Mutating a minibinder against a GatB domain protein

The target was a transamidase GatB domain protein from Rhodobacterales.

Target sequence: MGLLSTIRADSLAARKSKSPSSSVLTTLRGELDTKTKSLSPARDLTDAEVLAVVQKFIKSIDETIIHLEKNGSAEALATARAERAALEVYLPKQMTEAELEAFVQAKVAEGANMGQIMQALKAEHGGQYDGKLASQIAKRYLAAA

Starting binder: MTPRERERLRDELERYAIFNRWRIARLGRAARDTGSPEAIASLRALRRRFVAEVRRFLARLRQ

Backbone model:
């Protein structure tokens, strides 16, 4: 079962249970369904296409959380974190910082430059790492080489 | 514009609107809750961009 089908099922279940995730999942499904409708020829979205939309939503929630962490109520912050957590389940397994460092170190040992490292990360582990962190790690290892 | 091209443009507007209405609601809740000048400024900028883009979509649909 693909990621789109999983999100569709989870959106329905969240609505039935009155989950705090119901609103974000309903909105996410709405955007995904509209994007699917626009495809020619007709097909389902790929998992990569679905993931891109999920990541866009998470990025926007993170902007809101940054503000709430400064001066927000505990209730508002908990709601935003619950929505983020509901979306996180669709992300592929995230690389730890140690795994990311090991990947970068191996590429530097092979003679890769910054562009080649980032391209390899995207090709082999797209969506599994923080791009800013990956760039900082790559910059550090390239400077030491 | 052909009927197919018009349908695709309306779908693009719909997707843009779904995401950005949701985004505005969340940022608006944060701005109201915190009173943060930074959150209020971000909300205002986002709202202005949303209105401008909807106007551009509607103008394209009319031509």
């Amino acid at each position: 079962m693909g990621l789109l089908s999983t999100i569709r099922a989870d959106s329905l279940a969240a609505r039935k249970s009155k989950s705090p995730s119901s609103s974000v999942l309903t909105t996410l499904r709405g955007e995904l369904d509209t994007k699917t409708k626009s495809l020619s020829p007709a097909r389902d979205l790929t998992d990569a296409e679905v993931l891109a939309v999920v990541q866009k939503f998470i990025k926007s929630i993170d902007e809101t959380i940054i503000h709430l962490e400064k001066n927000g109520s505990a209730e508002a912050l908990a709601t935003a974190r619950a929505e983020r957590a509901a979306l996180e389940v669709y992300l592929p397994k995230q690389m730890t910082e140690a795994e990311l460092e090991a990947f970068v170190q191996a590429k530097v040992a092979e003679g890769a430059n910054m562009g080649q490292i980032m391209q390899a990360l995207k090709a082999e582990h797209g969506g599994q790492y923080d791009g800013k962190l990956a760039s900082q790690i790559a910059k550090r290892y390239l400077a030491a080489a | 514009m052909t009927p197919r091209e018009r349908e695709r443009l309306r779908d693009e507007l719909e997707r843009y609107a779904i995401f950005n209405r949701w985004r505005i609601a969340r940022l608006g809740r944060a701005a109201r809750d915190t009173g943060s000048p930074e959150a209020i400024a971000s909300l205002r900028a986002l709202r202005r961009r949303f209105v401008a883009e909807v106007r551009r979509f509607l103008a394209r649909l009319r031509q």

All structures and binding effects described here, however plausible, were computed rather than measured.

Step 1. Model output for p.Trp22Tyr indicated impaired binding. In the binder's first helix, Trp22 had packed against the target's Val24, Thr27, Phe57, Ser60 and Ile61. With tyrosine, the binder could not be placed reliably, suggesting that this largely nonpolar patch needed the broader indole ring.

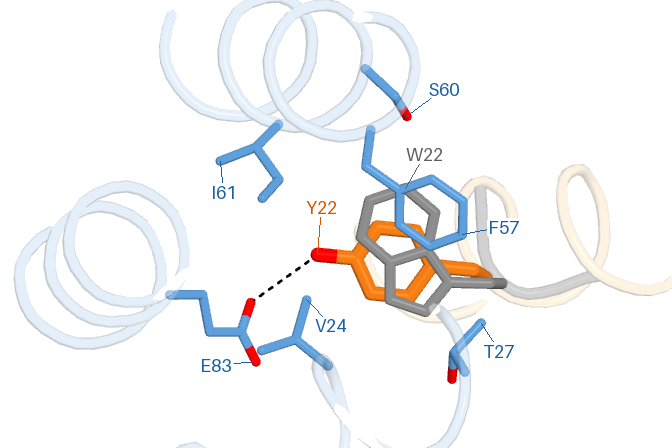
The p.Trp22Tyr site with target Val24, Thr27, Phe57, Ser60, Ile61 and Glu83, showing the old side chain in gray, the new in orange and target residues in blue. Throughout, dashed lines are the polar contacts of just the one model drawn; the description keeps to bonds found in a majority of the models.

Step 2. When p.Ile18His was examined, predicted binding was diminished. Ile18, also in the first helix, had rested against target Glu31, and histidine left the binding mode uncertain. A polar ring may have been a poor substitute for a compact aliphatic group.

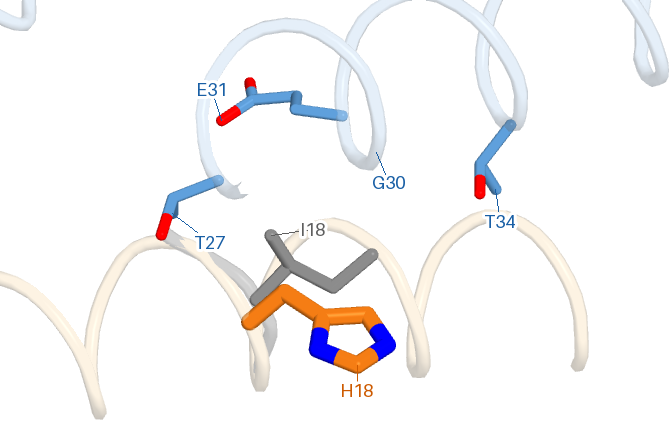
The p.Ile18His variant laid onto the earlier pose, near target Thr27, Gly30, Glu31 and Thr34.

Step 3. Evaluated next, p.Leu27Glu was predicted to bind about as strongly as the running best. Binder Leu27 had only grazed the target's Glu63, Thr64 and His67. The glutamate hydrogen-bonded to target Ser23 and Thr27, but in a different pose, so these bonds were not additions to the existing interface. The mutation was not kept.

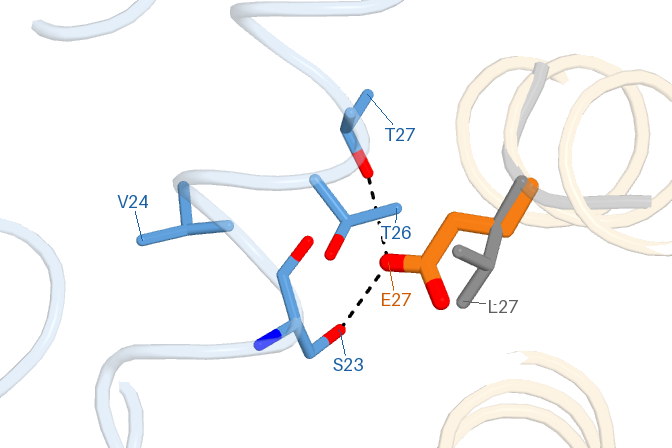
The p.Leu27Glu site with the old binder laid onto the new pose, near target Ser23, Val24, Thr26 and Thr27.

Step 4. Introduced at the same position, p.Leu27Phe was a setback for predicted binding. No dependable pose emerged. Leucine's marginal contacts did little to explain this, although a rigid ring may have been hard to accommodate.

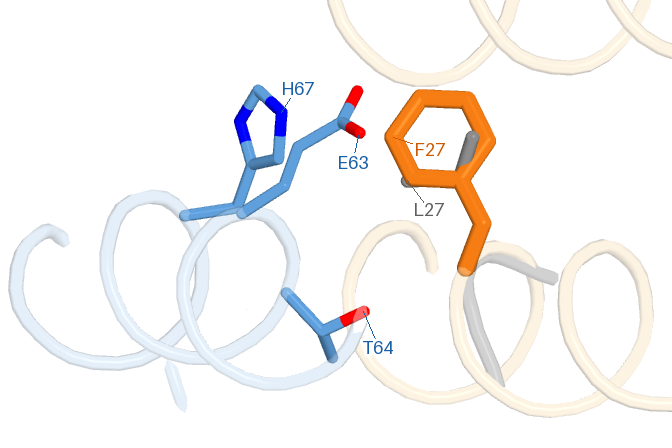
The p.Leu27Phe variant laid onto the earlier pose, near target Glu63, Thr64 and His67.

Step 5. After p.Arg15Gln, the binder was expected to bind more loosely. Arg15, in the first helix, had lain against target Thr34 and Lys35 and hydrogen-bonded to Ser38. Glutamine gave no trustworthy complex, leaving the cause unclear. The starting design remained the running best.

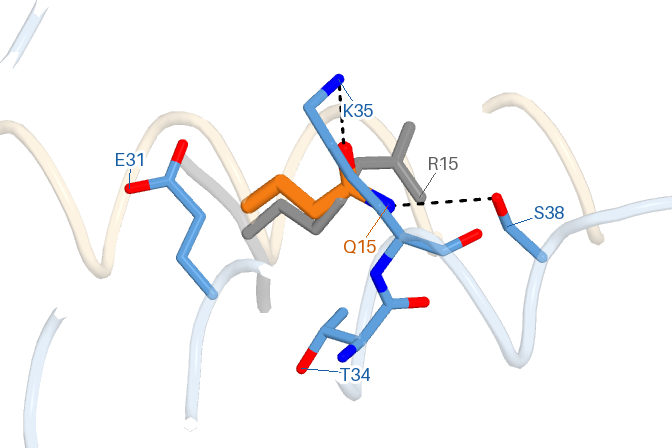
The p.Arg15Gln site with target Glu31, Thr34, Lys35 and Ser38.

Step 6. Model output for p.Phe50Tyr indicated greatly improved binding, and this variant became the running best. Neither ring at this second-helix position made steady contact with the target. Elsewhere, binder Arg15 gained packing with target Glu31 and binder Asp33 with Leu68, while binder Arg26 lost a hydrogen bond to Ser23. The added hydroxyl presumably acted indirectly, perhaps by adjusting how the binder's helices sat together.

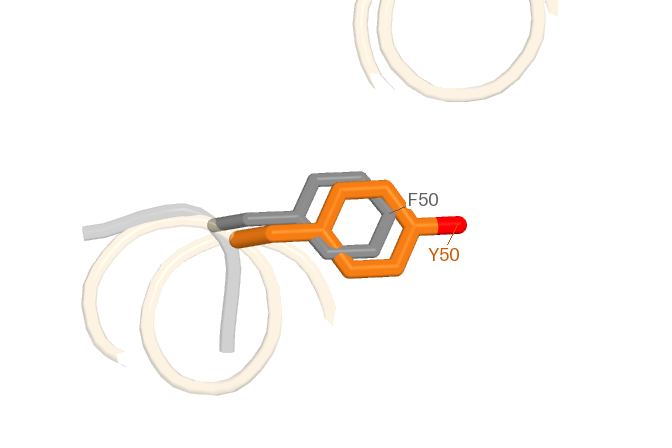
The p.Phe50Tyr site, with no target residue close enough to be drawn.

Step 7. When p.Phe19Trp was examined, predicted binding was sharply diminished. Phe19, in the first helix, had fitted against the target's Lys56, Phe57 and Ser60. Tryptophan yielded no reliable arrangement, possibly because its double ring was too large for the site.

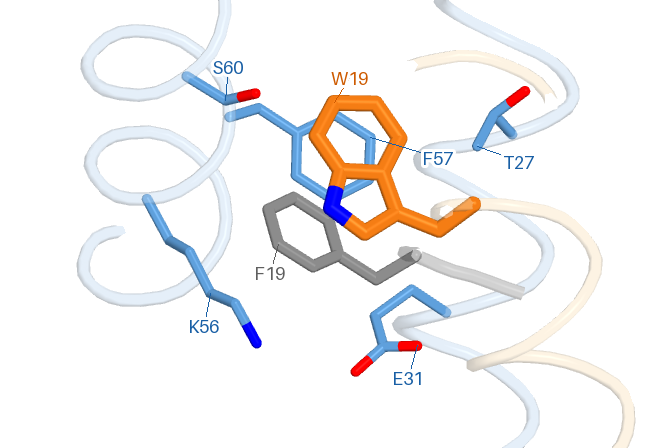
The p.Phe19Trp site with target Thr27, Glu31, Lys56, Phe57 and Ser60.

Step 8. On evaluation, p.Glu38Arg was predicted to bind more strongly than the running best, and it was carried forward. In the binder's second helix, Glu38 had formed a salt bridge with target Lys70, whereas arginine put a positive charge near that lysine. This would ordinarily be unfavorable, so the contacts did not explain the gain.

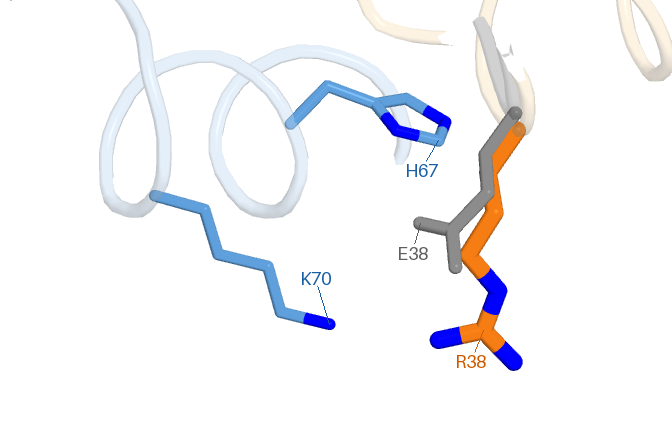
The p.Glu38Arg site with target His67 and Lys70.

Step 9. Introduced into this binder, p.Arg15Leu was a major setback for predicted binding. Arginine had been packing against target Glu31, Thr34 and Lys35, and with leucine the pose was unresolved. A branched, hydrophobic side chain may have fitted this polar surface poorly.

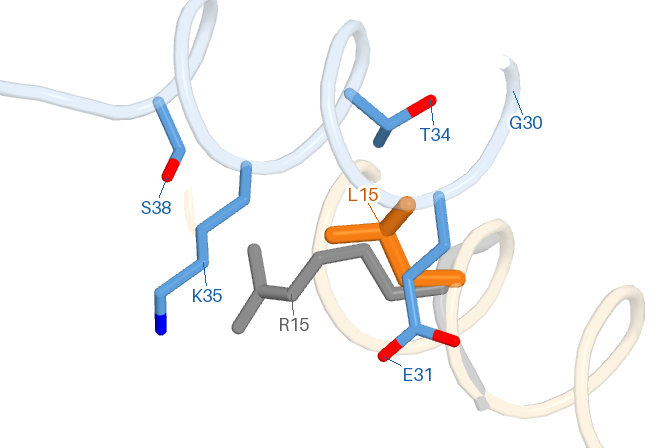
The p.Arg15Leu variant laid onto the earlier pose, near target Gly30, Glu31, Thr34, Lys35 and Ser38.

Step 10. After p.Arg15Ala, the binder was expected to bind tighter, making it the running best. Alanine retained only the contact with target Thr34. However, binder Arg8, Asp11 and Ile18 gained packing with target Ser38, Lys37 and Gly30, respectively, while binder Asp33 lost contact with Ala76. A small side chain may have let the helix settle closer, which glutamine and leucine might have hindered without offering arginine's flexible reach.

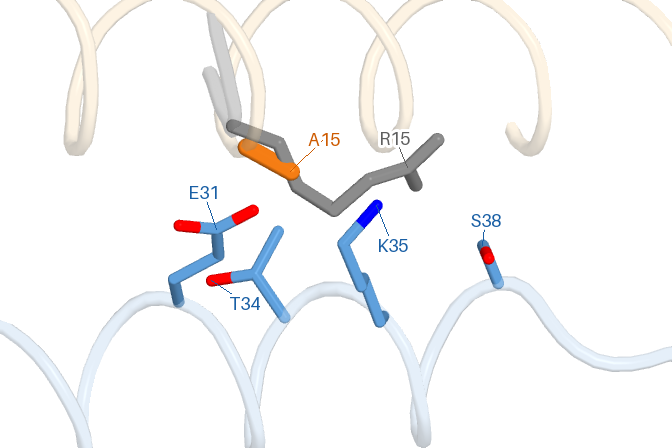
The p.Arg15Ala site with target Glu31, Thr34, Lys35 and Ser38.

Step 11. Model output for p.Phe19His indicated essentially unaltered binding, and phenylalanine stayed. Histidine preserved packing with target Lys56 and Phe57, added packing with Glu31, and hydrogen-bonded to Glu31 and Ser60, while binder Ile18 lost contact with Gly30. Taken with the tryptophan result, this suggested that ring size mattered more than polarity.

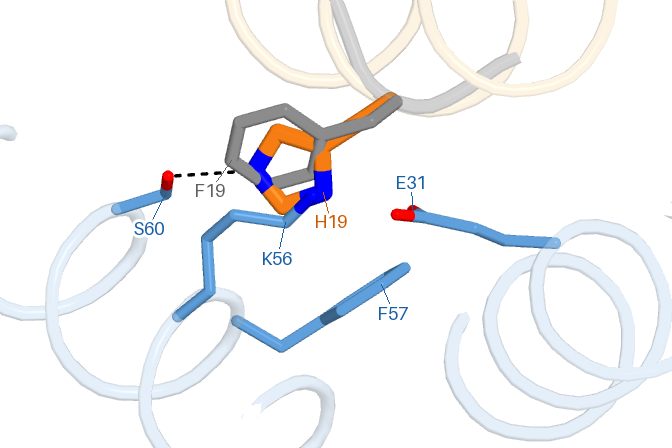
The p.Phe19His site with target Glu31, Lys56, Phe57 and Ser60.

Step 12. When p.Asp33Gln was examined, predicted binding was greatly diminished. Near the end of the first helix, Asp33 had packed against target Leu68 and hydrogen-bonded to both the backbone and side chain of Ser73. Glutamine kept those bonds but packed against Gly72 and Ser73 instead. Binder Arg26 lost its contacts with target Ile61 and Thr64, and binder Ala30 also lost Thr64. The longer side chain may have held on to the loop by displacing the helix.

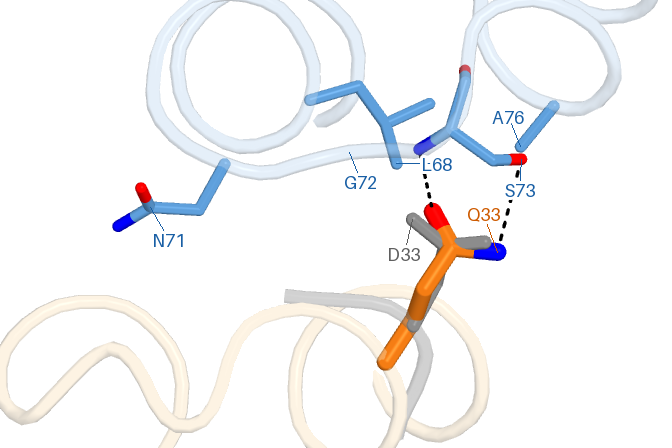
The p.Asp33Gln site with target Leu68, Asn71, Gly72, Ser73 and Ala76.

Step 13. On evaluation, p.Trp22His was predicted to bind far more weakly than the running best. Tryptophan's broad contact around target Val24, Phe57 and Ile61 gave way to an uncertain pose. As with tyrosine, a smaller, more polar ring probably could not cover the patch.

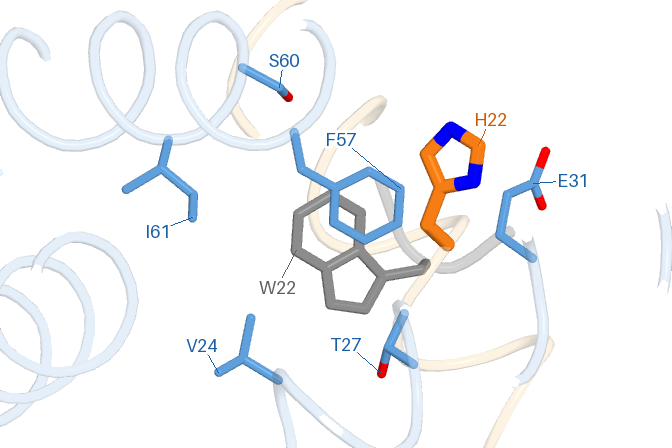
The p.Trp22His site with target Val24, Thr27, Glu31, Phe57, Ser60 and Ile61.

Step 14. Introduced into the first helix, p.Arg23Phe was a severe setback for predicted binding. Arg23 had packed against target Ser60 and formed a salt bridge with Glu63. Phenylalanine produced no credible placement, plausibly because it left that acidic residue without a partner.

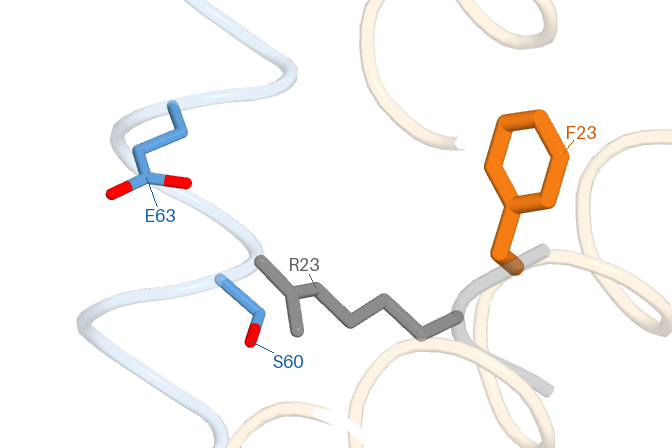
The p.Arg23Phe site with target Ser60 and Glu63.

Step 15. After p.Arg8Ala, the binder was expected to bind much as before, and the mutation was not adopted. Early in the first helix, Arg8 had touched target Ser38 and Ser40, while alanine reached only Ser38. The long, charged side chain apparently contributed little at this edge.

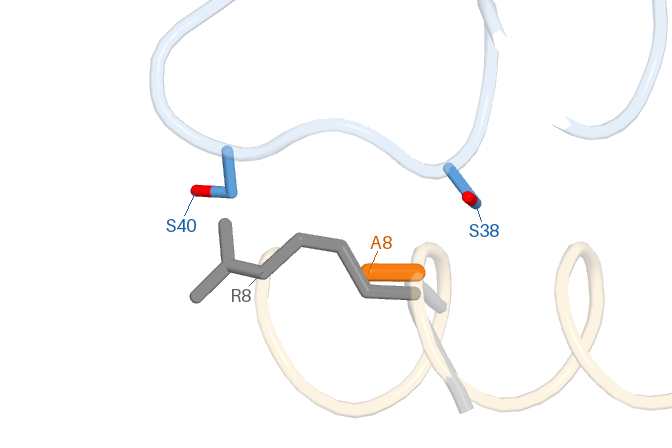
The p.Arg8Ala site with target Ser38 and Ser40.

Step 16. Model output for p.Arg26Phe indicated heavily impaired binding. From the first helix, Arg26 had packed against target Ile61, hydrogen-bonded to Thr64 and formed a salt bridge with Glu83. Phenylalanine touched all three, plus Ala80, but could form neither polar bond. Binder Arg29 took over the salt bridge, and binder Leu27 and Asp33 gained contacts, yet binder Ile18, Trp22 and Ala30 lost packing. The new contacts seemingly could not replace arginine's combination of packing and polar bonding.

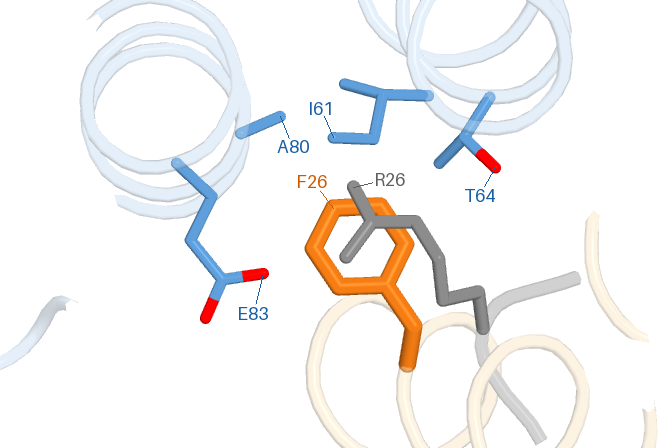
The p.Arg26Phe site with target Ile61, Thr64, Ala80 and Glu83.

Step 17. When p.Ile18Leu was examined, predicted binding was diminished, and isoleucine was retained. Leucine kept the contacts with target Gly30 and Glu31 and added Thr27, but binder Arg8 lost its packing with Ser38. Since histidine had also fared worse, isoleucine's particular shape may have mattered more than hydrophobicity alone.

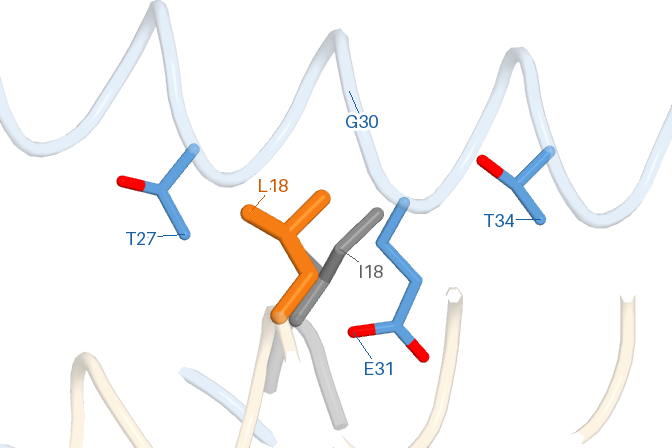
The p.Ile18Leu site with target Thr27, Gly30, Glu31 and Thr34.

The best design overall carried p.Arg15Ala + p.Glu38Arg + p.Phe50Tyr. It was predicted to bind far better than the starting binder, with a confidently modelled interface.

Final binder: MTPRERERLRDELEAYAIFNRWRIARLGRAARDTGSPRAIASLRALRRRYVAEVRRFLARLRQ

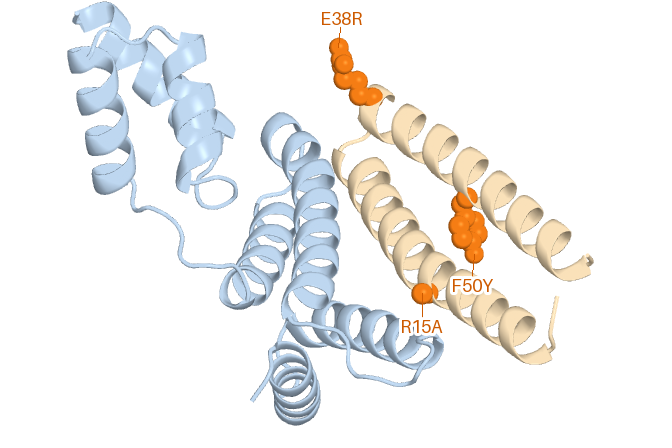
The final complex, with the target in pale blue, the binder in pale orange and side chains that differ from the start as orange spheres.

For this target, the predictions favored an interface carried by the binder's first helix. At its center were Trp22, covering the patch around target Val24, Phe57 and Ile61, and a single ring, phenylalanine or histidine, at position 19. Binder Arg23 and Arg26 paired with target Glu63 and Glu83, and the short Asp33 engaged the Ser73 loop. Isoleucine was preferred at binder position 18 and alanine at 15, while Arg8 appeared dispensable. Binder Asp11 and Glu14 formed salt bridges with target Lys37 but were never varied. In the second helix, Tyr50 and Arg38 were favored for reasons that direct contacts did not reveal.

The predictions argued against smaller rings at binder position 22, tryptophan at 19, phenylalanine at 23, 26 or 27, glutamine at 33, glutamine or leucine at 15, and histidine or leucine at 18. Overall, they favored side chains that preserved the fit of the whole helix over those that merely added local contacts.